User: The target is the fucolectin tachylectin-4 pentraxin-1 domain-containing protein from oysters (Ostreidae), possibly just one domain of it, and the binder is a 74-residue minibinder.

Target: MNIAVSKPAILSTIFYPTQKASNAVDNVINCTSGLLTAHSQEEFEPWLRIDLQAKYDVIKVTIFNRQDSYGFRLHDLQVNVGDNEQENSCGFFKGPASEGDQIVVYCASGSLGTYVLLKILSQPGEMDIFHVCEVQVIGDFKQ

Starting design: QKLHMNEEELDELLEYFSPYFDKEAIKKIFEESKDEKEFVEKAAAEFGSRSSNEEIFKEMADMIFEAILTVKNN

Backbone model:
């Protein structure tokens, strides 16, 4: 069961007002326009955080890339799982992706937390743009 | 999912990005361009007359093209 659907989400920045974080958890997996994505501004290490609203052992995170253009911007993606005490790496996707890619990141054993953080790791002196059509999270309820 | 946009939403988008371009100039570039790729190149060049070709100007041009085309095809 996808535990991310309709959960509170926050982007580090938002490029255009309709490209808000909730677009990443609205069950739309086929984004034919960047206007349909959760989409940051150009910045150093842009990120998206999804509040699962309970504690889970997160098993995998699936990222659906935009279908239209600029799919290569999804690269060097660090996926973390954490809570108010700690945050640890679930996994990493090197990329770059292609348009329409479905990227599956299997979490390291014992990825416990109340939120998932997806961050593009920017090279020193470079800026990146985070955008995603949808994020799905599979995990076991703990508390 | 297909993008849905009406005239008011297009006007809002164009106004949001209006500090970067003249609205009539961008509409003229749309009419003169054969496809989205040509529009993005010409519009981004118009925005970045300072020779900067930042990714965000290309994204802005891409979004404007899609919005205009969507409204035109209603």
């Amino acid at each position: 069961m996808n535990i991310a659907v309709s959960k509170p989400a926050i982007l580090s920045t938002i490029f255009y007002p309709t490209q808000k974080a909730s677009n990443a958890v609205d069950n739309v997996i086929n984004c034919t326009s960047g206007l349909l994505t959760a989409h940051s501004q150009e910045e150093f290490e842009p990120w998206l955080r999804i509040d699962l609203q309970a504690k889970y052992d997160v098993i995998k995170v699936t990222i659906f890339n935009r279908q239209d253009s600029y799919g290569f911007r999804l690269h060097d993606l660090q996926v973390n799982v954490g809570d108010n005490e700690q945050e640890n790496s679930c996994g990493f996707f090197k990329g770059p992706a292609s348009e329409g890619d479905q990227i599956v990141v299997y979490c390291a054993s014992g990825s416990l937390g109340t939120y998932v953080l997806l961050k593009i790791l920017s090279q020193p002196g470079e800026m990146d743009i985070f955008h995603v059509c949808e994020v799905q999270v599979i995990g076991d309820f703990k508390q | 999912q297909k993008l849905h946009m009406n005239e008011e939403e297009l006007d809002e988008l164009l106004e949001y990005f209006s500090p970067y371009f003249d609205k009539e100039a961008i509409k003229k570039i749309f009419e003169e361009s054969k496809d989205e790729k040509e529009f993005v190149e010409k519009a981004a060049a118009e925005f970045g007359s300072r020779s900067s070709n930042e990714e965000i100007f290309k994204e802005m041009a891409d979004m404007i093209f899609e919005a205009i085309l969507t409204v035109k095809n209603n």

How does the binder sit?

Reply: All structures and binding effects here come from computation, not measurement. At the binder's N-terminus, Q1 and L3 rest against target V28, N30, T32, L35 and L36. Helix 1 lays L13, Y16 and F17 over the target loop holding F15, Y16 and P17. On helix 4, I56 and M63 also meet target F15, E55 pairs with target R73, and E59 hydrogen-bonds to target H39 and forms salt bridges with R66 and R73.

User: What happens with the binder mutations E12I and E59L?

Reply: The mutant scores far below the starting design and has no reliable pose. Binder E12 only grazes target Y16, whereas E59 pairs with two target arginines. Leucine cannot balance their charge, a plausible cause, though both mutations arrive together.

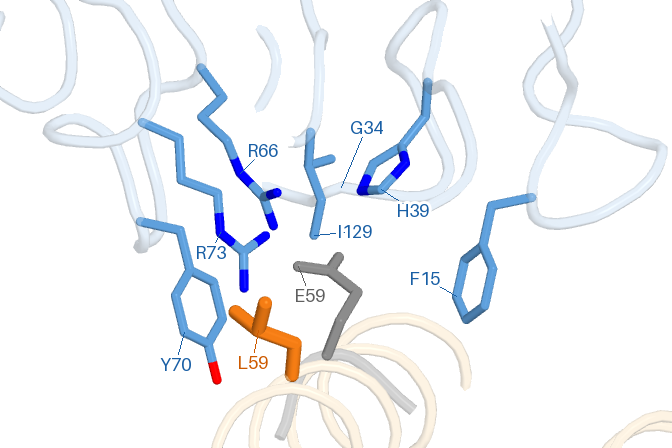
E59L overlaid on the earlier pose near target H39, R66 and R73, with the old side chain gray, the new one orange and target residues blue. Dashes in these pictures mark polar contacts in a single prediction; the text counts only contacts that most of the models share.

User: And L13F with I56V?

Reply: Predicted binding is improved, making this the current lead. In helix 1, F13 still lies against target Y16 and L35 but loses leucine's backbone hydrogen bond. The smaller V56 keeps target F15 and also touches E42, which gains a hydrogen bond from binder N53. Valine may let helix 4 settle differently, but neither mutation is isolated.

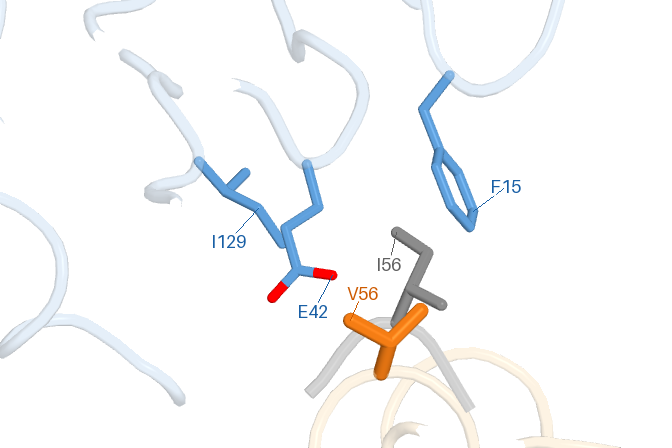
I56V beside target F15, E42 and I129.

User: What about N53K and E59L?

Reply: This pair ranks worse than the current lead. Loop residue N53 hydrogen-bonds to target E42, which lysine hardly reaches despite its complementary charge. L59 packs against target F15 and H39 but gives up the hydrogen bonds and both salt bridges. Nonpolar contact seems a poor substitute.

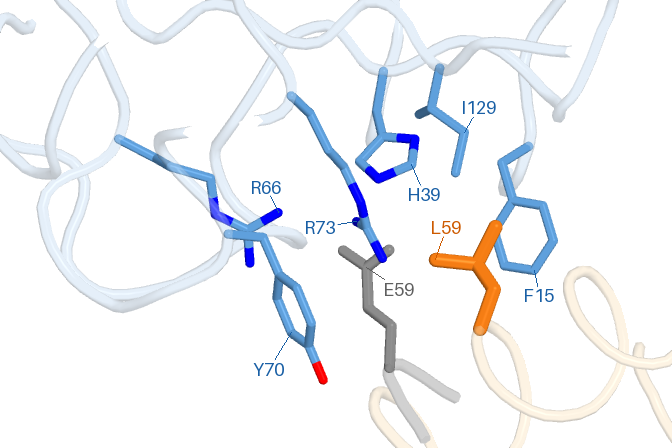
E59L among target F15, H39, R66 and R73.

User: How do E59R and M60L fare?

Reply: They are predicted to be severely damaging, and no dependable pose emerges. Arginine would bring positive charge up to target R66 and R73, probably turning attraction into repulsion. Leucine may also disturb the packing of binder M60 on target F15.

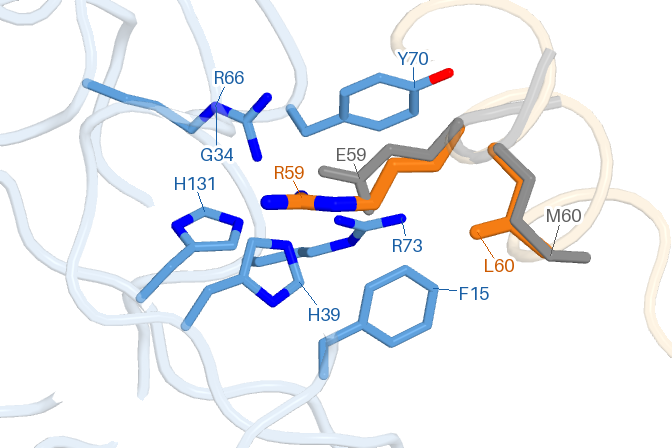
E59R and M60L overlaid on the earlier pose near target F15, R66 and R73.

User: What do Y16V and M63W do?

Reply: Predicted binding is sharply reduced, with the binder's placement uncertain. Binder Y16 hydrogen-bonds to the backbone of target F15 and covers target Y16 and P17; valine lacks both the hydroxyl and the reach. Tryptophan may be too bulky where the flexible M63 fits against target F15 and L35.

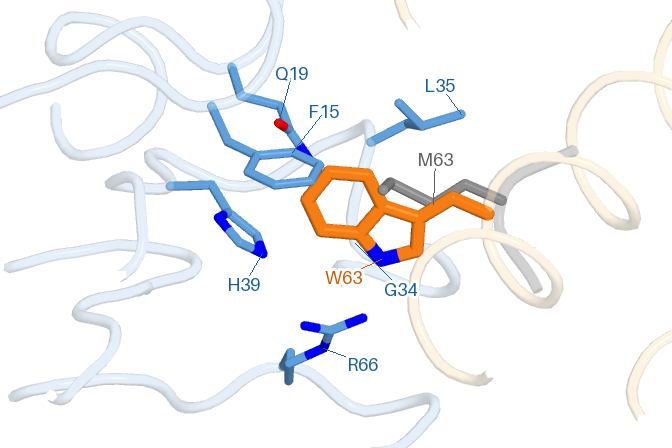
M63W overlaid on the earlier pose near target F15, Q19 and L35.

User: And E59Q with M60F?

Reply: The mutant ranks far worse. Glutamine resembles glutamate in shape but is neutral: it touches target R73, with a backbone hydrogen bond, yet loses both salt bridges and the bond to H39. F60 still meets target F15, while binder V56 loses that contact. This suggests that charge matters at 59, though F60 may contribute.

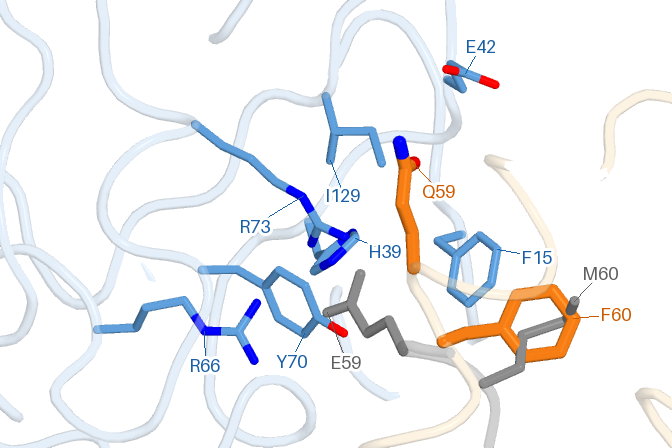
E59Q and M60F near target F15, H39, R66 and R73.

User: What comes of F17Y and E59K?

Reply: Together they are predicted to diminish binding greatly, leaving no trustworthy pose. Tyrosine adds a hydroxyl to the ring that packs on target F15 and Y16. Lysine looks the likelier problem, since it would face the target's two positive arginines.

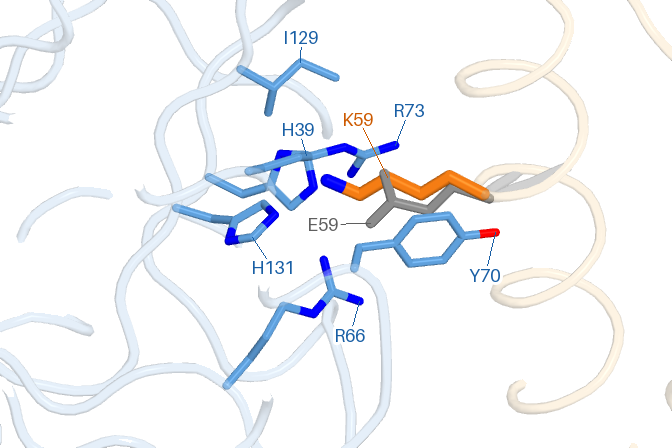
E59K overlaid on the earlier pose near target H39, R66 and R73.

User: How about S52K and D62E?

Reply: This mutant scores above the current lead and replaces it. Loop position 52 has no lasting target contact as serine or lysine. On helix 4, E62 keeps aspartate's hydrogen bond to target Y70 and also packs against it. The extra methylene may provide useful reach, although an indirect effect of K52 remains possible.

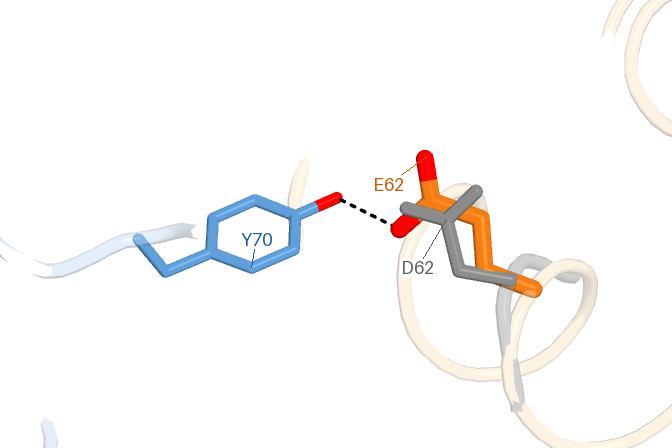
D62E beside target Y70.

User: What about N6T and F39A?

Reply: The pair is predicted to be highly damaging, and the pose becomes unreliable. Neither original residue steadily touches the target, so contacts do not explain it. Removing a large ring from helix 3 might weaken the binder's own fold.

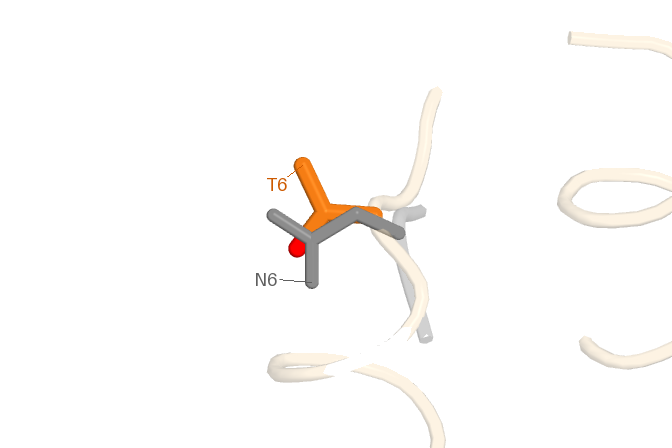
N6T, with no target residue close enough to be drawn.

User: And Q1D with E62Q?

Reply: Predicted binding is essentially unchanged, so the current lead stays. Binder Q1 packs on target V28 and L36 and makes backbone hydrogen bonds to N30 and T32; the shorter aspartate merely brushes them. Q62 trades target Y70 for hydrogen bonds to D68 and S69. Either both positions are flexible or their effects offset each other.

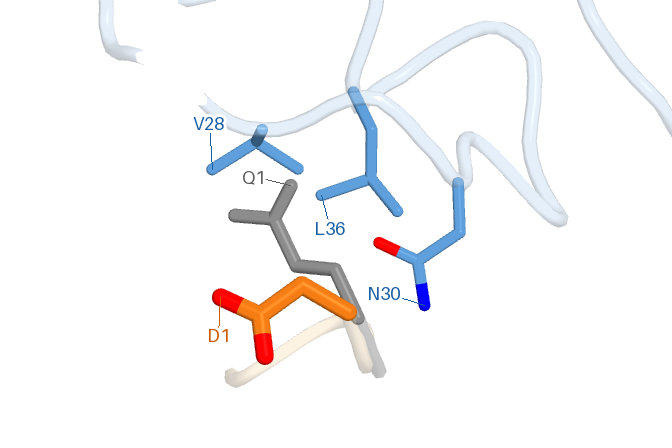
Q1D near target V28, N30 and L36.

User: What do K58W and E59S give?

Reply: They score far below the current lead. Binder position 58 only skims target Y70 with either side chain. Serine at 59 contacts Y70 but loses target H39, R66 and R73, presumably being too short and uncharged. Binder E55 also loses its salt bridge, and V56 its contact with target F15.

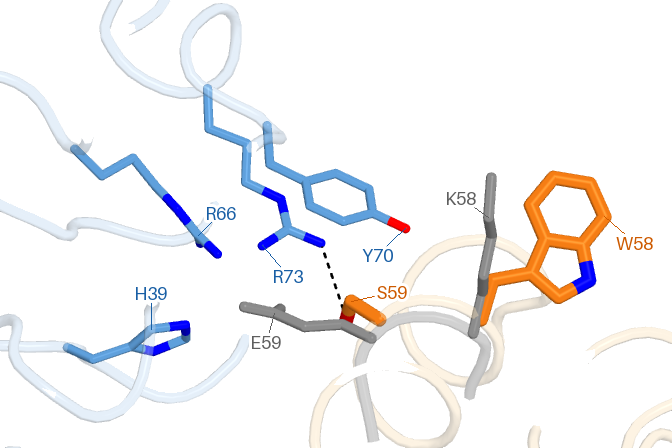
E59S and K58W near target H39, R66, Y70 and R73.

User: How does E59R do alongside E66D?

Reply: Predicted binding is again greatly reduced, with no settled pose. Shortening binder E66 could cost its hydrogen bond to target S33. But E59R now fares badly with two different partners, which points toward repulsion from the target's arginines.

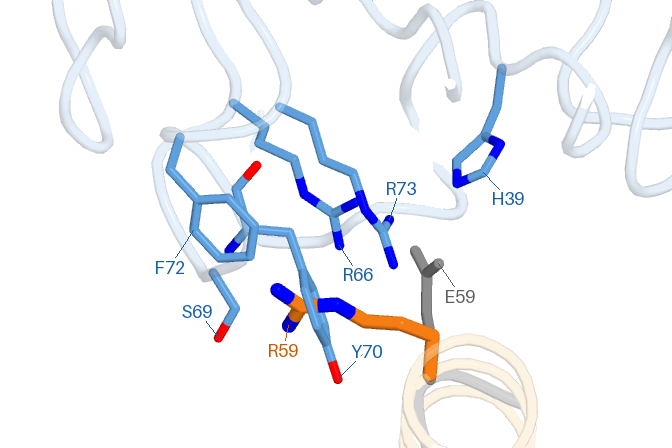
E59R overlaid on the earlier pose near target R66, Y70 and R73.

User: And F13W with E59P?

Reply: This combination ranks much worse, and the binder cannot be placed with confidence. Proline removes the carboxylate that pairs with target R66 and R73 and may distort helix 4. Tryptophan could also crowd target Y16 and L35, where F13 sits.

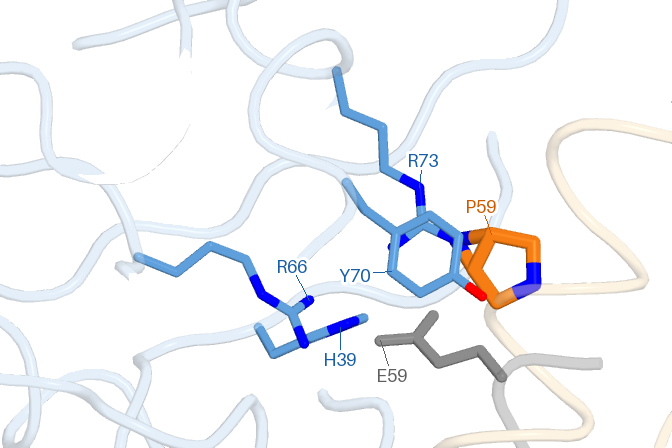
E59P near target H39, R66, Y70 and R73.

User: What about F13Y and F17W?

Reply: These are predicted to be tolerated, scoring about level with the current lead, which stays. Y13 preserves the packing on target Y16 and L35. W17 keeps target F15 but loses target Y16. This patch appears to accept different rings without rewarding the added size.

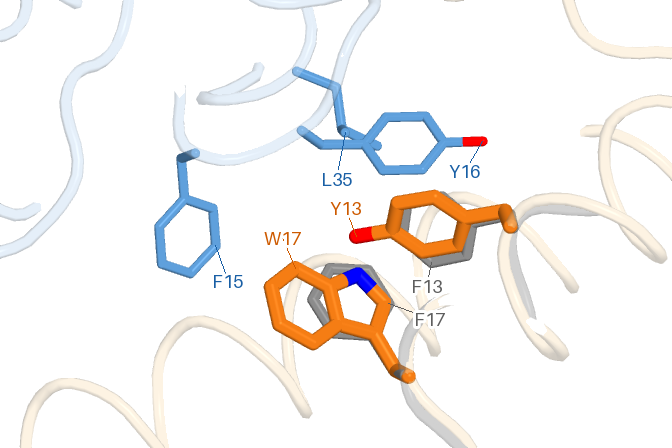
F13Y and F17W against target F15, Y16 and L35.

User: What happens with F13L and K58R?

Reply: They are predicted to boost binding, and the mutant becomes the current lead. The original leucine returns, packing on target Y16 and L35 and regaining its backbone hydrogen bond to that tyrosine, which binder M63 now touches too. R58, like lysine, scarcely meets target Y70. The contacts point to leucine, hinting that the earlier gain with L13F owed more to I56V, but neither pair is separated.

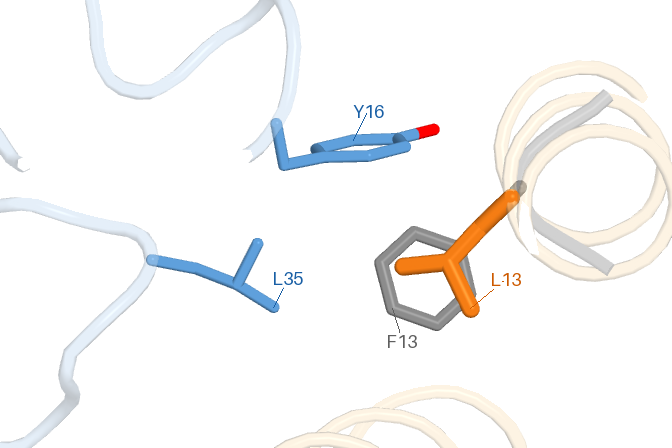
F13L beside target Y16 and L35.

User: And F17I with E59W?

Reply: The mutant scores far below the current lead and lacks a credible pose. Isoleucine removes the aromatic face that meets target F15 and Y16. Tryptophan puts a large neutral ring where glutamate binds target H39, R66 and R73. Either could be responsible.

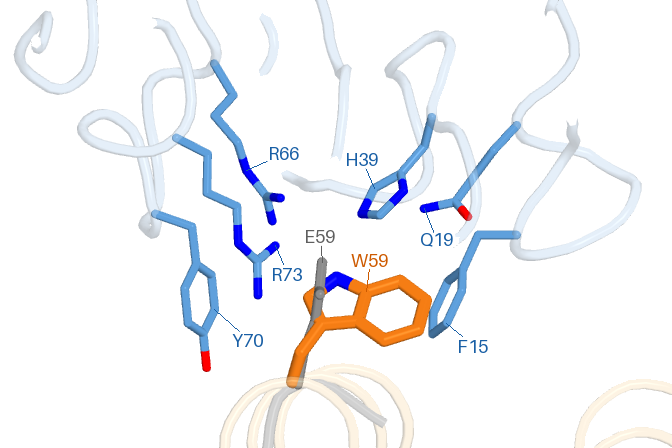
E59W overlaid on the earlier pose near target H39, R66 and R73.

User: How do L13W and M63Y fare?

Reply: They are predicted to diminish binding steeply, with no convincing pose. Binder L13 and M63 both pack on target Y16 and L35, so two bigger, stiffer side chains may overfill a shared space.

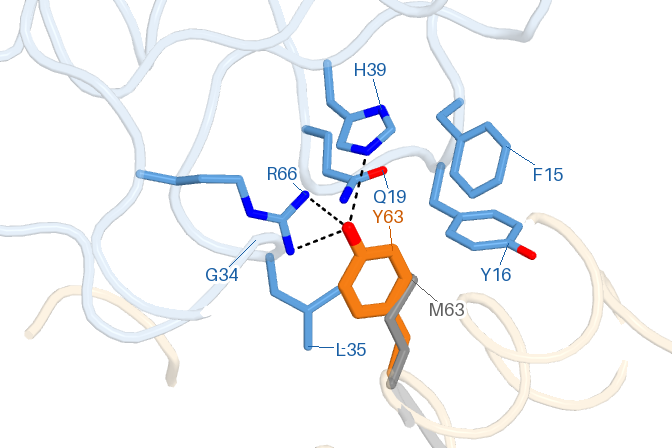
M63Y near target F15, Y16, Q19 and L35.

User: Which design is best overall?

Reply: The one carrying S52K, I56V, K58R and D62E, with leucine restored at 13. It ranks far better than the start, and its predicted interface is confident.

Final design: QKLHMNEEELDELLEYFSPYFDKEAIKKIFEESKDEKEFVEKAAAEFGSRSKNEEVFREMAEMIFEAILTVKNN

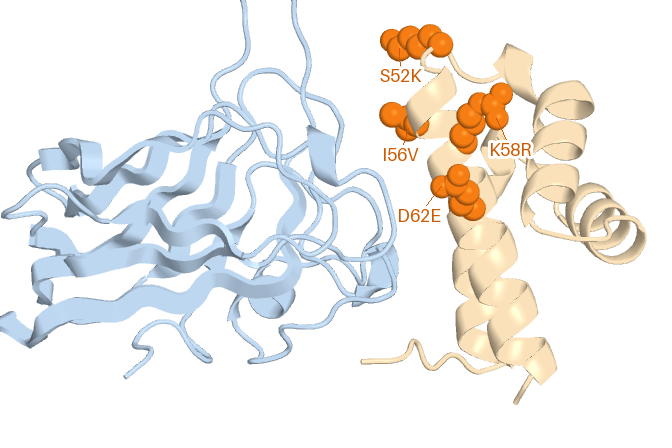
The final complex, with the target pale blue, the binder pale orange and side chains that differ from the start as orange spheres.

User: So what does this target want from a binder?

Reply: Above all, the predictions favor glutamate at binder position 59, facing target H39, R66 and R73. Every mutant replacing it ranks worse, although each carries a second mutation. Around it, the best design has E55 pairing with target R73, and N53, E62 and E66 hydrogen-bonding to target E42, Y70 and S33 respectively.

The predictions also favor a close hydrophobic fit over target F15, Y16 and L35: leucine at binder position 13, tyrosine at 16, an aromatic ring at 17, valine at 56 and methionines at 60 and 63. Positions 1 and 62 appear more forgiving, and 52 and 58 make little direct contact.

They argue against neutral or positive residues at 59, tryptophan at 13, large rings at 63, and changing N6 and F39 together, which may undermine the binder's fold.